Antibody Fv variants against a Rhodobacterales STAS domain-containing protein

The target was a STAS domain-containing protein from Rhodobacterales: MTEPLVLQPKLDLPAAAPLAEALRGRLDGDVVLDGSQVTQIGALCLQVLLSAATSLRSKGHAMSLTNLSDKVVEQLAQMGFSPETLAEGRG

The starting Fv, with VH and VL each numbered sequentially, was: VH: EVQLVQSGAEVKKPGESLKISCKGSGYSFAFSAVGWVRQMPGKGLEWMGDILPLLEYITYSEKFKVQVTISADKSISTAYLQWSSLKASDTAMYYCARFFKGEGFSGFYGLDYWGQGTLVTVSS VL: DIVMTQTPLSLSVTPGQPASISCRSSQSLLDSGGDNRLHWYLQKPGQSPQLLIYKASNRYSGVPDRFSGSGSGTDFTLKISRVEAEDVGVYYCSQDLNGIITFGQGTKVEIK

Structure prediction before any mutation:
Amino acid sequence: MTEPLVLQPKLDLPAAAPLAEALRGRLDGDVVLDGSQVTQIGALCLQVLLSAATSLRSKGHAMSLTNLSDKVVEQLAQMGFSPETLAEGRG
Amino acid sequence: EVQLVQSGAEVKKPGESLKISCKGSGYSFAFSAVGWVRQMPGKGLEWMGDILPLLEYITYSEKFKVQVTISADKSISTAYLQWSSLKASDTAMYYCARFFKGEGFSGFYGLDYWGQGTLVTVSS
Amino acid sequence: DIVMTQTPLSLSVTPGQPASISCRSSQSLLDSGGDNRLHWYLQKPGQSPQLLIYKASNRYSGVPDRFSGSGSGTDFTLKISRVEAEDVGVYYCSQDLNGIITFGQGTKVEIK
Repeated sequence: MTEPLVLQPKLDLPAAAPLAEALRGRLDGDVVLDGSQVTQIGALCLQVLLSAATSLRSKGHAMSLTNLSDKVVEQLAQMGFSPETLAEGRG
Repeated sequence: EVQLVQSGAEVKKPGESLKISCKGSGYSFAFSAVGWVRQMPGKGLEWMGDILPLLEYITYSEKFKVQVTISADKSISTAYLQWSSLKASDTAMYYCARFFKGEGFSGFYGLDYWGQGTLVTVSS
Repeated sequence: DIVMTQTPLSLSVTPGQPASISCRSSQSLLDSGGDNRLHWYLQKPGQSPQLLIYKASNRYSGVPDRFSGSGSGTDFTLKISRVEAEDVGVYYCSQDLNGIITFGQGTKVEIK
């Protein structure tokens, strides 16, 4: 069982480097992301999450993205993703 | 255009250290994994390991896991392969190569761009 | 590790004639997404390898249509419909299921 990574509220341009750092060292198994605090996801943070999901999937591991608000889910849908497709690295 | 340019040929003695490099250009270096492949003289291809530079996510072949270190420096778009103590059996051609993403984000599929290779010769 | 076995190991072909190379894996290469994680490379004399076919049957950009791949699970084939002089070299199959990569031993293709 993996410990969830709680995502920061604003996943905007300045958050991309801290997000990448928070993911580093956690990619040797399944990853659970807790999106309960998230209020927005910017393009660069989306790319970081997609890169992590792609890498995990290619190595036989899973990523899951949980607890996103309906507003953020709607934002993802406008960009062509669901929480499931983002977590699987699929667009 | 996508290019991977490797450091030049090396002639070394057993016990010496070595770090060879692979500089990527023409693509988002940090977001594409880079692998290292060994080819011993007259032999086939052997994957040694790879790294996703963005996340420093490294996977090693079990065979090479304790023999080499893979790293990257995103700020200069460069991946590295290094030995702390070379052996004569390390004499080989070493390629770096970029993993192909295809369309979407459903994983990495094969190695689409390859460096020119770095010949490492280890002899007394 | 998944063992990749190529046959034949050497092939001599008259120009303009077809060629076929078999690659067999010690276990299924079908991933959870339904893709066969099998790729084909050509290493021409004195050159770095180049990607020809990915996921068993997809031609990489710029690869001539005389190259085709087929197969699923454990049994895969690369075909060259009409071999040309520029096609000489060593052909490798490779798998990357679950991120551990192995190559076949190679098939040397020559023109006779």

All structures and binding effects described here were predicted by computation, and none was measured in an experiment.

1. VH L55W was disfavored by the calculation relative to the starting Fv. In CDR-H2, VH Leu55 lay against target Ala20, Leu23, Leu27 and Ala52, a nonpolar patch well suited to an aliphatic side chain. The tryptophan variant could not be placed reliably on the target, so its contacts were unknown, but the rigid indole may have been too large for the space.

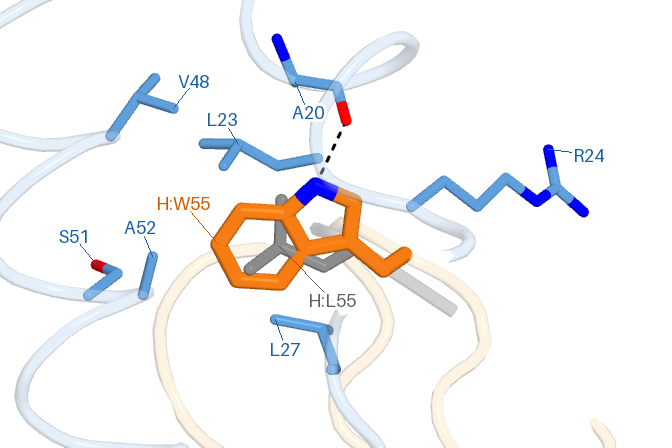
VH L55W is shown with the old side chain in gray, the new one in orange, and target residues including Ala20, Leu23, Leu27 and Ala52 in blue. Dashes in these pictures mark polar contacts in a single prediction; only those that persist from model to model count as bonds in the text.

2. With VL G33D, computed binding went down. VL Gly33, in CDR-L1, only grazed target Arg57 and Arg90. An aspartate might in principle pair with either arginine, but no dependable model of the complex emerged, and such marginal contacts did not explain the loss.

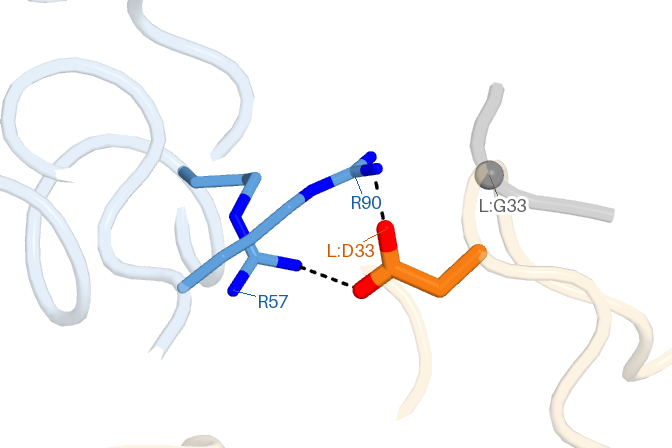
VL G33D is shown near target Arg57 and Arg90.

3. VH F31T/G107V was a far better predicted binder and became the parent sequence. In CDR-H1, VH Phe31 had touched target Leu44 and Gln47, and the smaller threonine kept only Gln47. In CDR-H3, VH Gly107 had scarcely reached target Thr54, whereas valine rested against target Arg57 and Ser58. Other contacts rearranged, with VH Leu55 gaining a backbone hydrogen bond to target Arg24 and VH Phe105 leaving target Leu50. Valine plausibly filled space that glycine had left empty, but neither swap was tested alone, so the gain belonged to the pair.

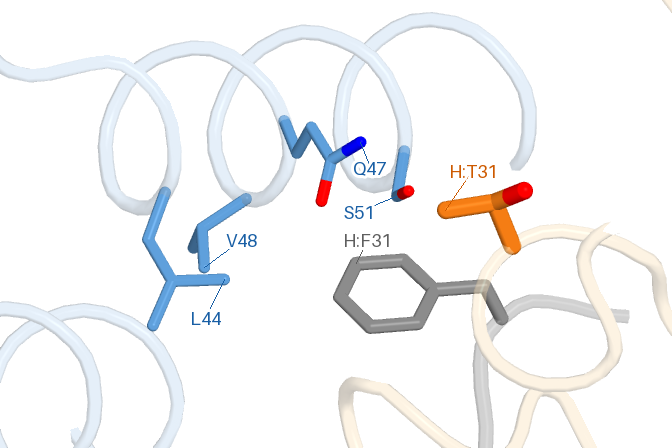
VH F31T is shown with target Leu44, Gln47, Val48 and Ser51.

4. Predicted affinity decreased sharply with VH Y57F. VH Tyr57, in CDR-H2, had lain against target Leu27 and Lys59 and hydrogen-bonded to Asp28. Phenylalanine instead settled among target Leu23, Arg24, Leu27, Ala52 and Ser55. The Fv shifted, and VH Ser106 lost its hydrogen bonds with target Thr54 and Gly89. The hydroxyl probably held the ring at the polar edge of the patch, in a position that suited the other loops.

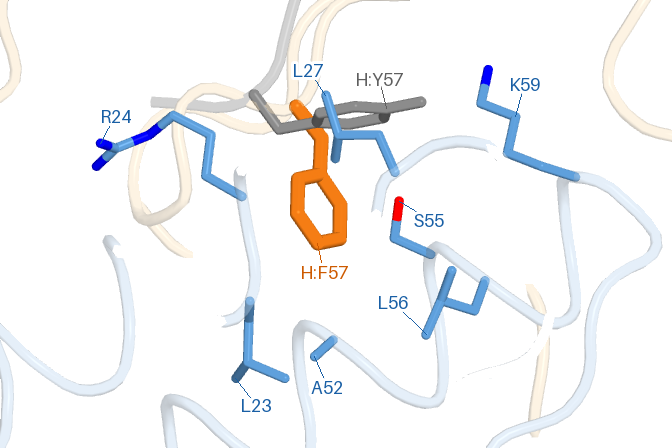
VH Y57F is shown among target Leu23, Arg24, Leu27, Ala52, Ser55 and Lys59.

5. VH L55K was expected to hurt binding badly. In the parent sequence, VH Leu55 contacted target Ala20, Ser51 and Ala52 while its backbone hydrogen-bonded to target Arg24. The lysine variant gave no trustworthy structure. A likely cost was bringing a charged amine onto a mostly nonpolar surface beside an arginine.

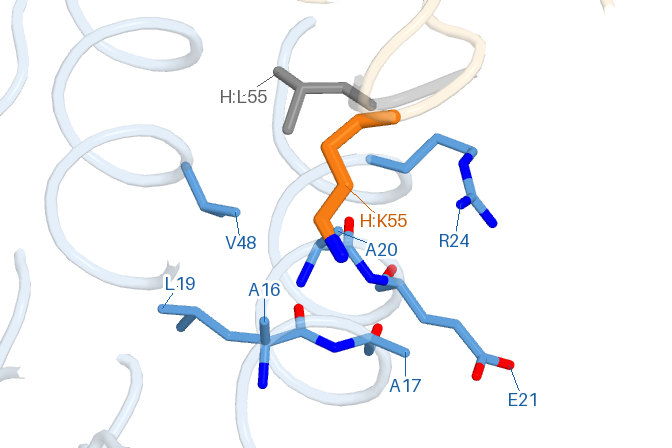
VH L55K is overlaid on the earlier design's pose, near target Ala20, Glu21, Arg24 and Val48.

6. The calculation strongly disfavored VH F108H. The ring of VH Phe108, in CDR-H3, had covered target Thr54 and Ser58, and its backbone had hydrogen-bonded to that serine. How the histidine variant would sit remained uncertain, but its smaller, more polar ring presumably covered this stretch of helix less well.

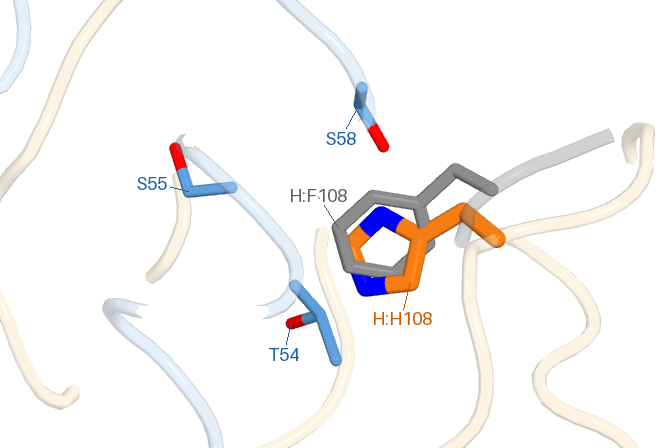
VH F108H is shown beside target Thr54, Ser55 and Ser58.

7. VH Y57F/F108A was a much poorer predicted binder, with no well-defined placement on the target. It removed both the hydroxyl that had reached target Asp28 and the ring that had covered target Thr54 and Ser58. Because VH Y57F had already been strongly disfavored alone, this variant said little about the alanine itself.

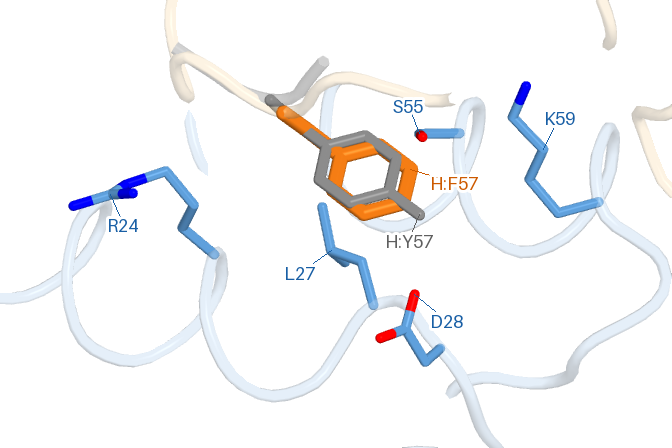
VH Y57F is shown with target Arg24, Leu27, Asp28, Ser55 and Lys59.

8. Computed binding went down steeply with VH L55Y. The model offered no reliable replacement for the leucine's contacts with target Ala20, Ser51 and Ala52. Taken with the tryptophan variant, the result suggested that this site accommodated a branched aliphatic group more readily than a large, flat ring.

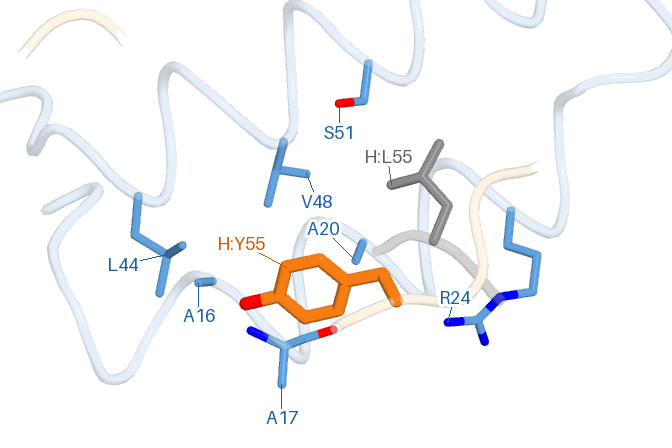
VH L55Y is shown near target Ala20, Arg24, Val48 and Ser51.

9. VH S106W greatly decreased predicted affinity. VH Ser106, in CDR-H3, sat close against target Gly89 and hydrogen-bonded to its backbone, while the serine's own backbone bonded to target Thr54. The variant's binding geometry was unresolved, but an indole could well have crowded this close approach to the target's C-terminal loop.

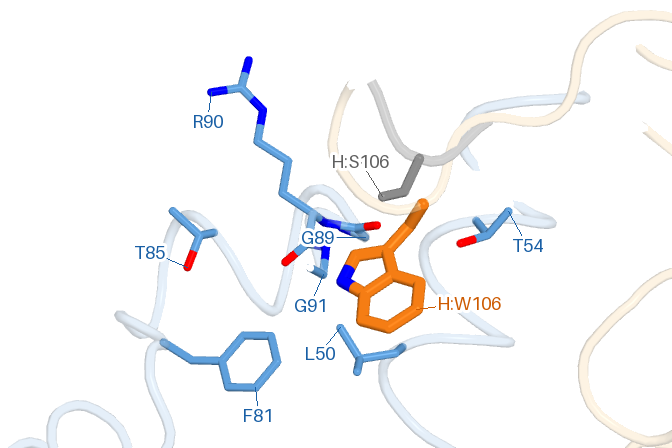
VH S106W is overlaid on the earlier design's pose, with target Thr54, Phe81, Thr85 and Gly89.

10. VH S106N/V107D was heavily disfavored by the calculation and yielded no credible complex. The swaps enlarged the serine next to target Gly89 and put a carboxylate where valine had met target Arg57 and Ser58. The loss could not be assigned to either swap, although an acid near target Arg57 was evidently not enough to offset it.

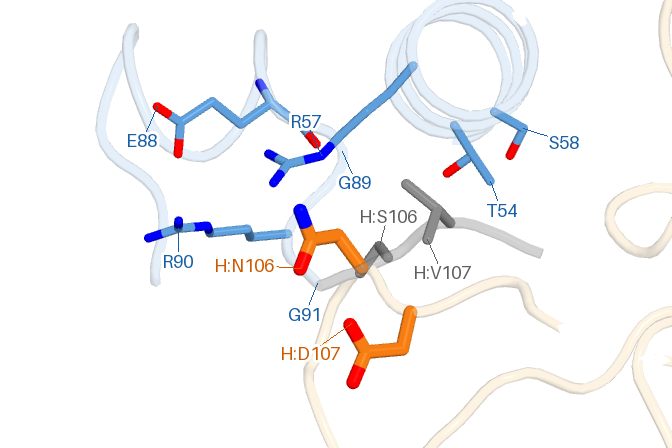
VH S106N/V107D is overlaid on the earlier design's pose, beside target Thr54, Arg57, Ser58 and Gly89.

11. With VH F108Y, predicted affinity increased greatly, and the swap joined VH F31T/G107V in the parent sequence. Tyrosine kept the packing against target Thr54 and the backbone hydrogen bond to target Ser58, though it no longer packed against that serine. Nearby, VH Lys101 gained hydrogen bonds to target Thr54 and the Gly89 backbone, while VH Ser106 gave up its bonds to both. The new hydroxyl had no evident partner in this model, so the benefit may have come from keeping a full-sized ring while CDR-H3 resettled.

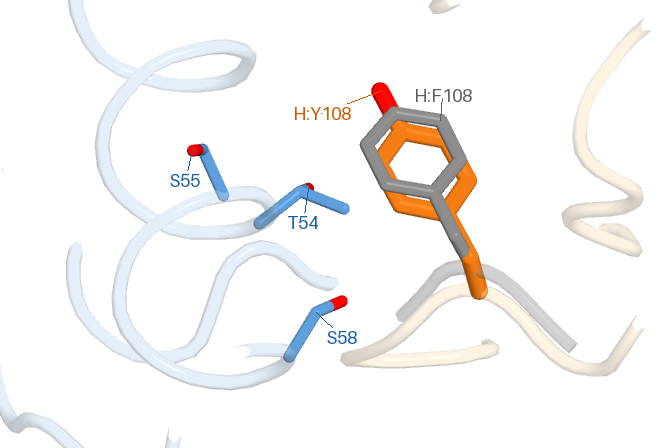
VH F108Y is shown against target Thr54, Ser55 and Ser58.

12. VL G99L made the Fv a far poorer predicted binder. VL Gly99, in CDR-L3, had formed a backbone-to-backbone hydrogen bond with target Ser58. Such a bond needs the main chains to come close, and leucine may have blocked that approach or altered the turn. The variant's model was too uncertain to tell which.

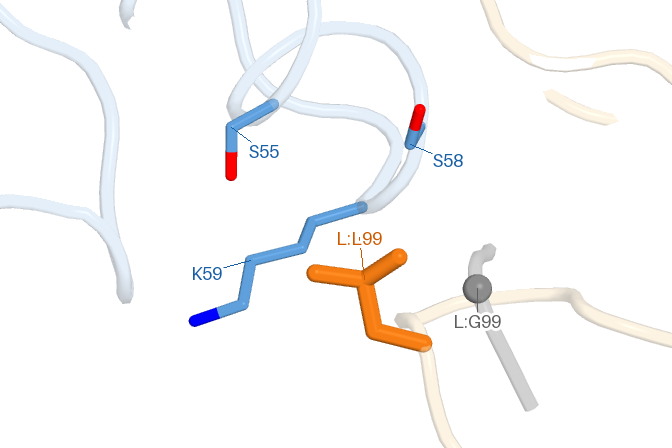
VL G99L is shown near target Ser55, Ser58 and Lys59.

13. VH L55V was expected to hurt binding severely. In this parent sequence, VH Leu55 reached target Leu27, Val48 and Ala52 and kept its backbone bond to target Arg24. No firm placement was obtained for the variant. Valine is also nonpolar, but it is shorter and branches nearer the backbone, which suggested that leucine's reach and shape mattered as well as its hydrophobicity.

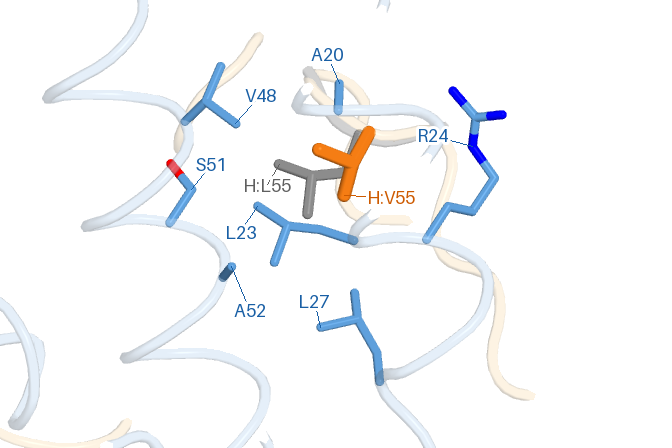
VH L55V is overlaid on the earlier design's pose, among target Arg24, Leu27, Val48 and Ala52.

14. For VH G104Y/VL R37S, computed binding went down by a wide margin. VH Gly104, in CDR-H3, had only brushed target Arg90 and Gly91, and VL Arg37, in CDR-L1, had been just within reach of target Arg57 and Ser58. These slight contacts did not account for the result, and the variant had no reliable structure. Either residue might have supported the shape of a loop.

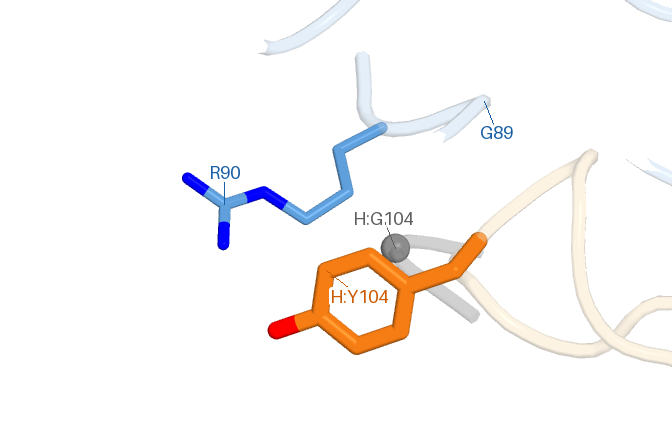
VH G104Y is shown beside target Gly89 and Arg90.

15. VH S106T left predicted affinity about unchanged and was not carried forward. VH Ser106 had by now been hydrogen-bonding to the backbone of target Glu88, and threonine traded that bond for packing against target Glu88 and Arg90. The position seemed to have room for an extra methyl group, and that particular bond appeared replaceable.

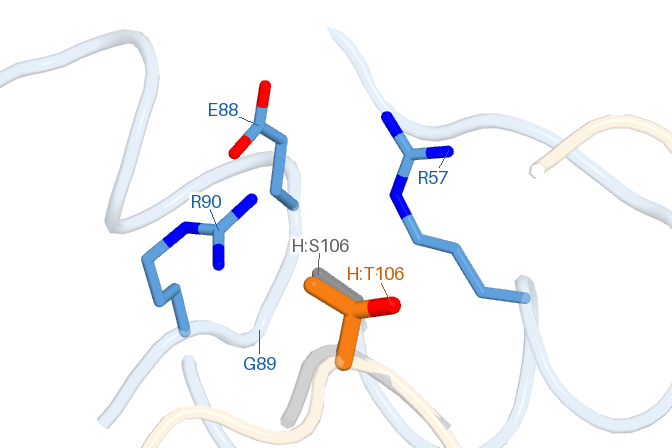
VH S106T is shown with target Arg57, Glu88, Gly89 and Arg90.

16. VH L54Y was favored by the calculation and entered the parent sequence. VH Leu54, in CDR-H2, had contacted target Gln47 and Val48. Tyrosine stretched across target Ala16, Ala20, Leu44 and Val48, and its backbone hydrogen-bonded to target Arg24. VH Leu55 also picked up target Leu23, VH Tyr57 regained target Ser55, and VH Ser106 exchanged its bond to target Glu88 for packing. The small alanines probably left room for a broad ring to bridge the neighboring helices.

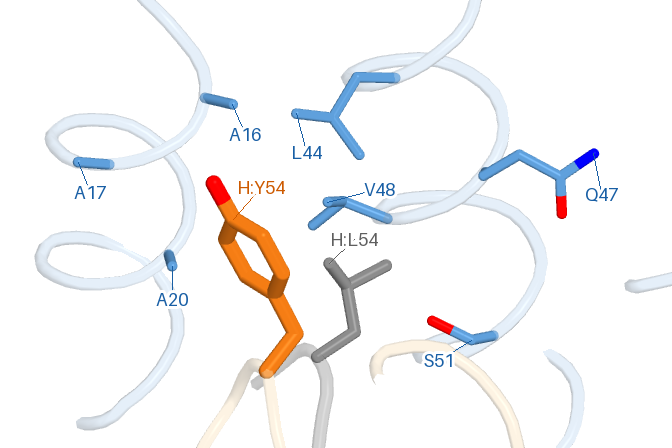
VH L54Y is shown among target Ala16, Ala20, Leu44, Gln47 and Val48.

17. VH Y57F/Y108R caused a large decrease in predicted affinity and left the binding mode undetermined. In the parent sequence, VH Tyr57 hydrogen-bonded to the backbone of target Leu27, while VH Tyr108 lay over target Thr54 and Ser55 and now hydrogen-bonded to the latter. The swaps removed both hydroxyls and replaced one ring with a flexible, charged chain. Given the earlier result for VH Y57F, the arginine's share was unknown.

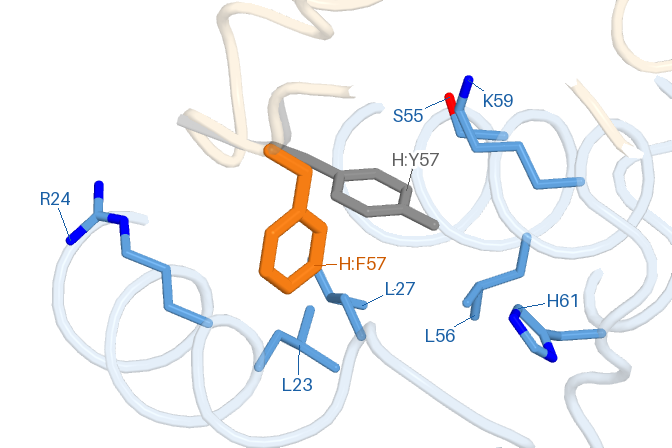
VH Y57F is overlaid on the earlier design's pose, near target Leu27, Ser55, Lys59 and His61.

18. VH D50S was a much poorer predicted binder. VH Asp50, in CDR-H2, had formed a salt bridge with target Lys59, which a short, neutral serine cannot reproduce. Although the variant could not be positioned with confidence, loss of that charge pair was the simplest explanation.

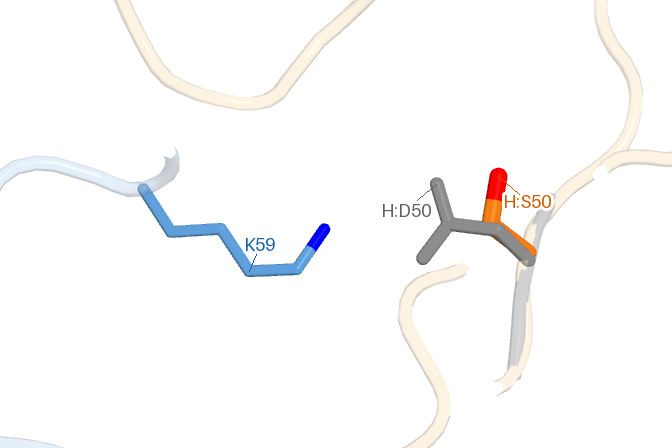
VH D50S is overlaid on the earlier design's pose, next to target Lys59.

The best design overall was variant 16, carrying VH F31T/L54Y/G107V/F108Y with VL unchanged. It was a far better predicted binder than the starting Fv, and its interface was modelled with confidence.

Its sequence was: VH: EVQLVQSGAEVKKPGESLKISCKGSGYSFATSAVGWVRQMPGKGLEWMGDILPYLEYITYSEKFKVQVTISADKSISTAYLQWSSLKASDTAMYYCARFFKGEGFSVYYGLDYWGQGTLVTVSS VL: DIVMTQTPLSLSVTPGQPASISCRSSQSLLDSGGDNRLHWYLQKPGQSPQLLIYKASNRYSGVPDRFSGSGSGTDFTLKISRVEAEDVGVYYCSQDLNGIITFGQGTKVEIK

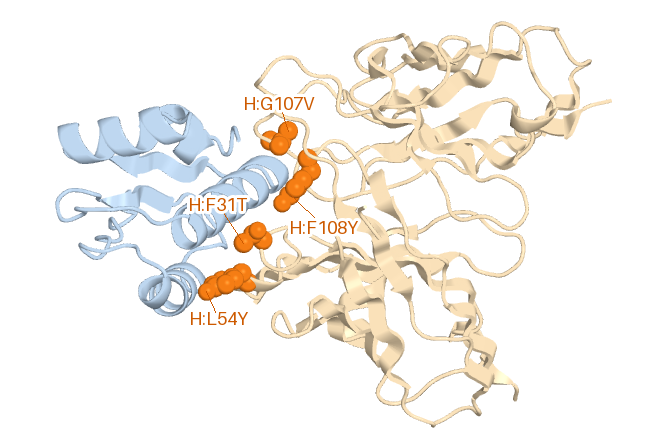
The whole final complex is shown with the target in pale blue, the Fv in pale orange, and side chains that differ from the start as orange spheres.

The predictions favored a binder that covered the target's nonpolar helical surface with CDR-H2. They preferred tyrosine to leucine at VH 54, over target Ala16, Ala20, Leu44 and Val48, but next door at VH 55 they preferred leucine to every aromatic, charged or shorter residue tried. At the edge of that patch they favored polar anchors: the hydroxyl of VH Tyr57 near target Leu27, and the acid of VH Asp50 against target Lys59. VH Glu56 also paired with target Arg24 in the final model, although it was never varied.

Along target Thr54 to Ser58, the calculation favored tyrosine at VH 108, with VH Lys101 reaching target Thr54 and Gly89. Valine at VH 107 and threonine at VH 31 were supported only as a pair. Close approaches suited small residues, namely serine or threonine at VH 106 and glycine at VL 99.

The swaps to avoid, on these predictions, were those that added much bulk at VH 106 or VL 99, replaced VH Leu55, put histidine at VH 108, or removed the VH Tyr57 hydroxyl or the VH Asp50 charge. Neither variant that placed an aspartate near target Arg57 was expected to help, so a nearby opposite charge was not in itself a good reason for a swap.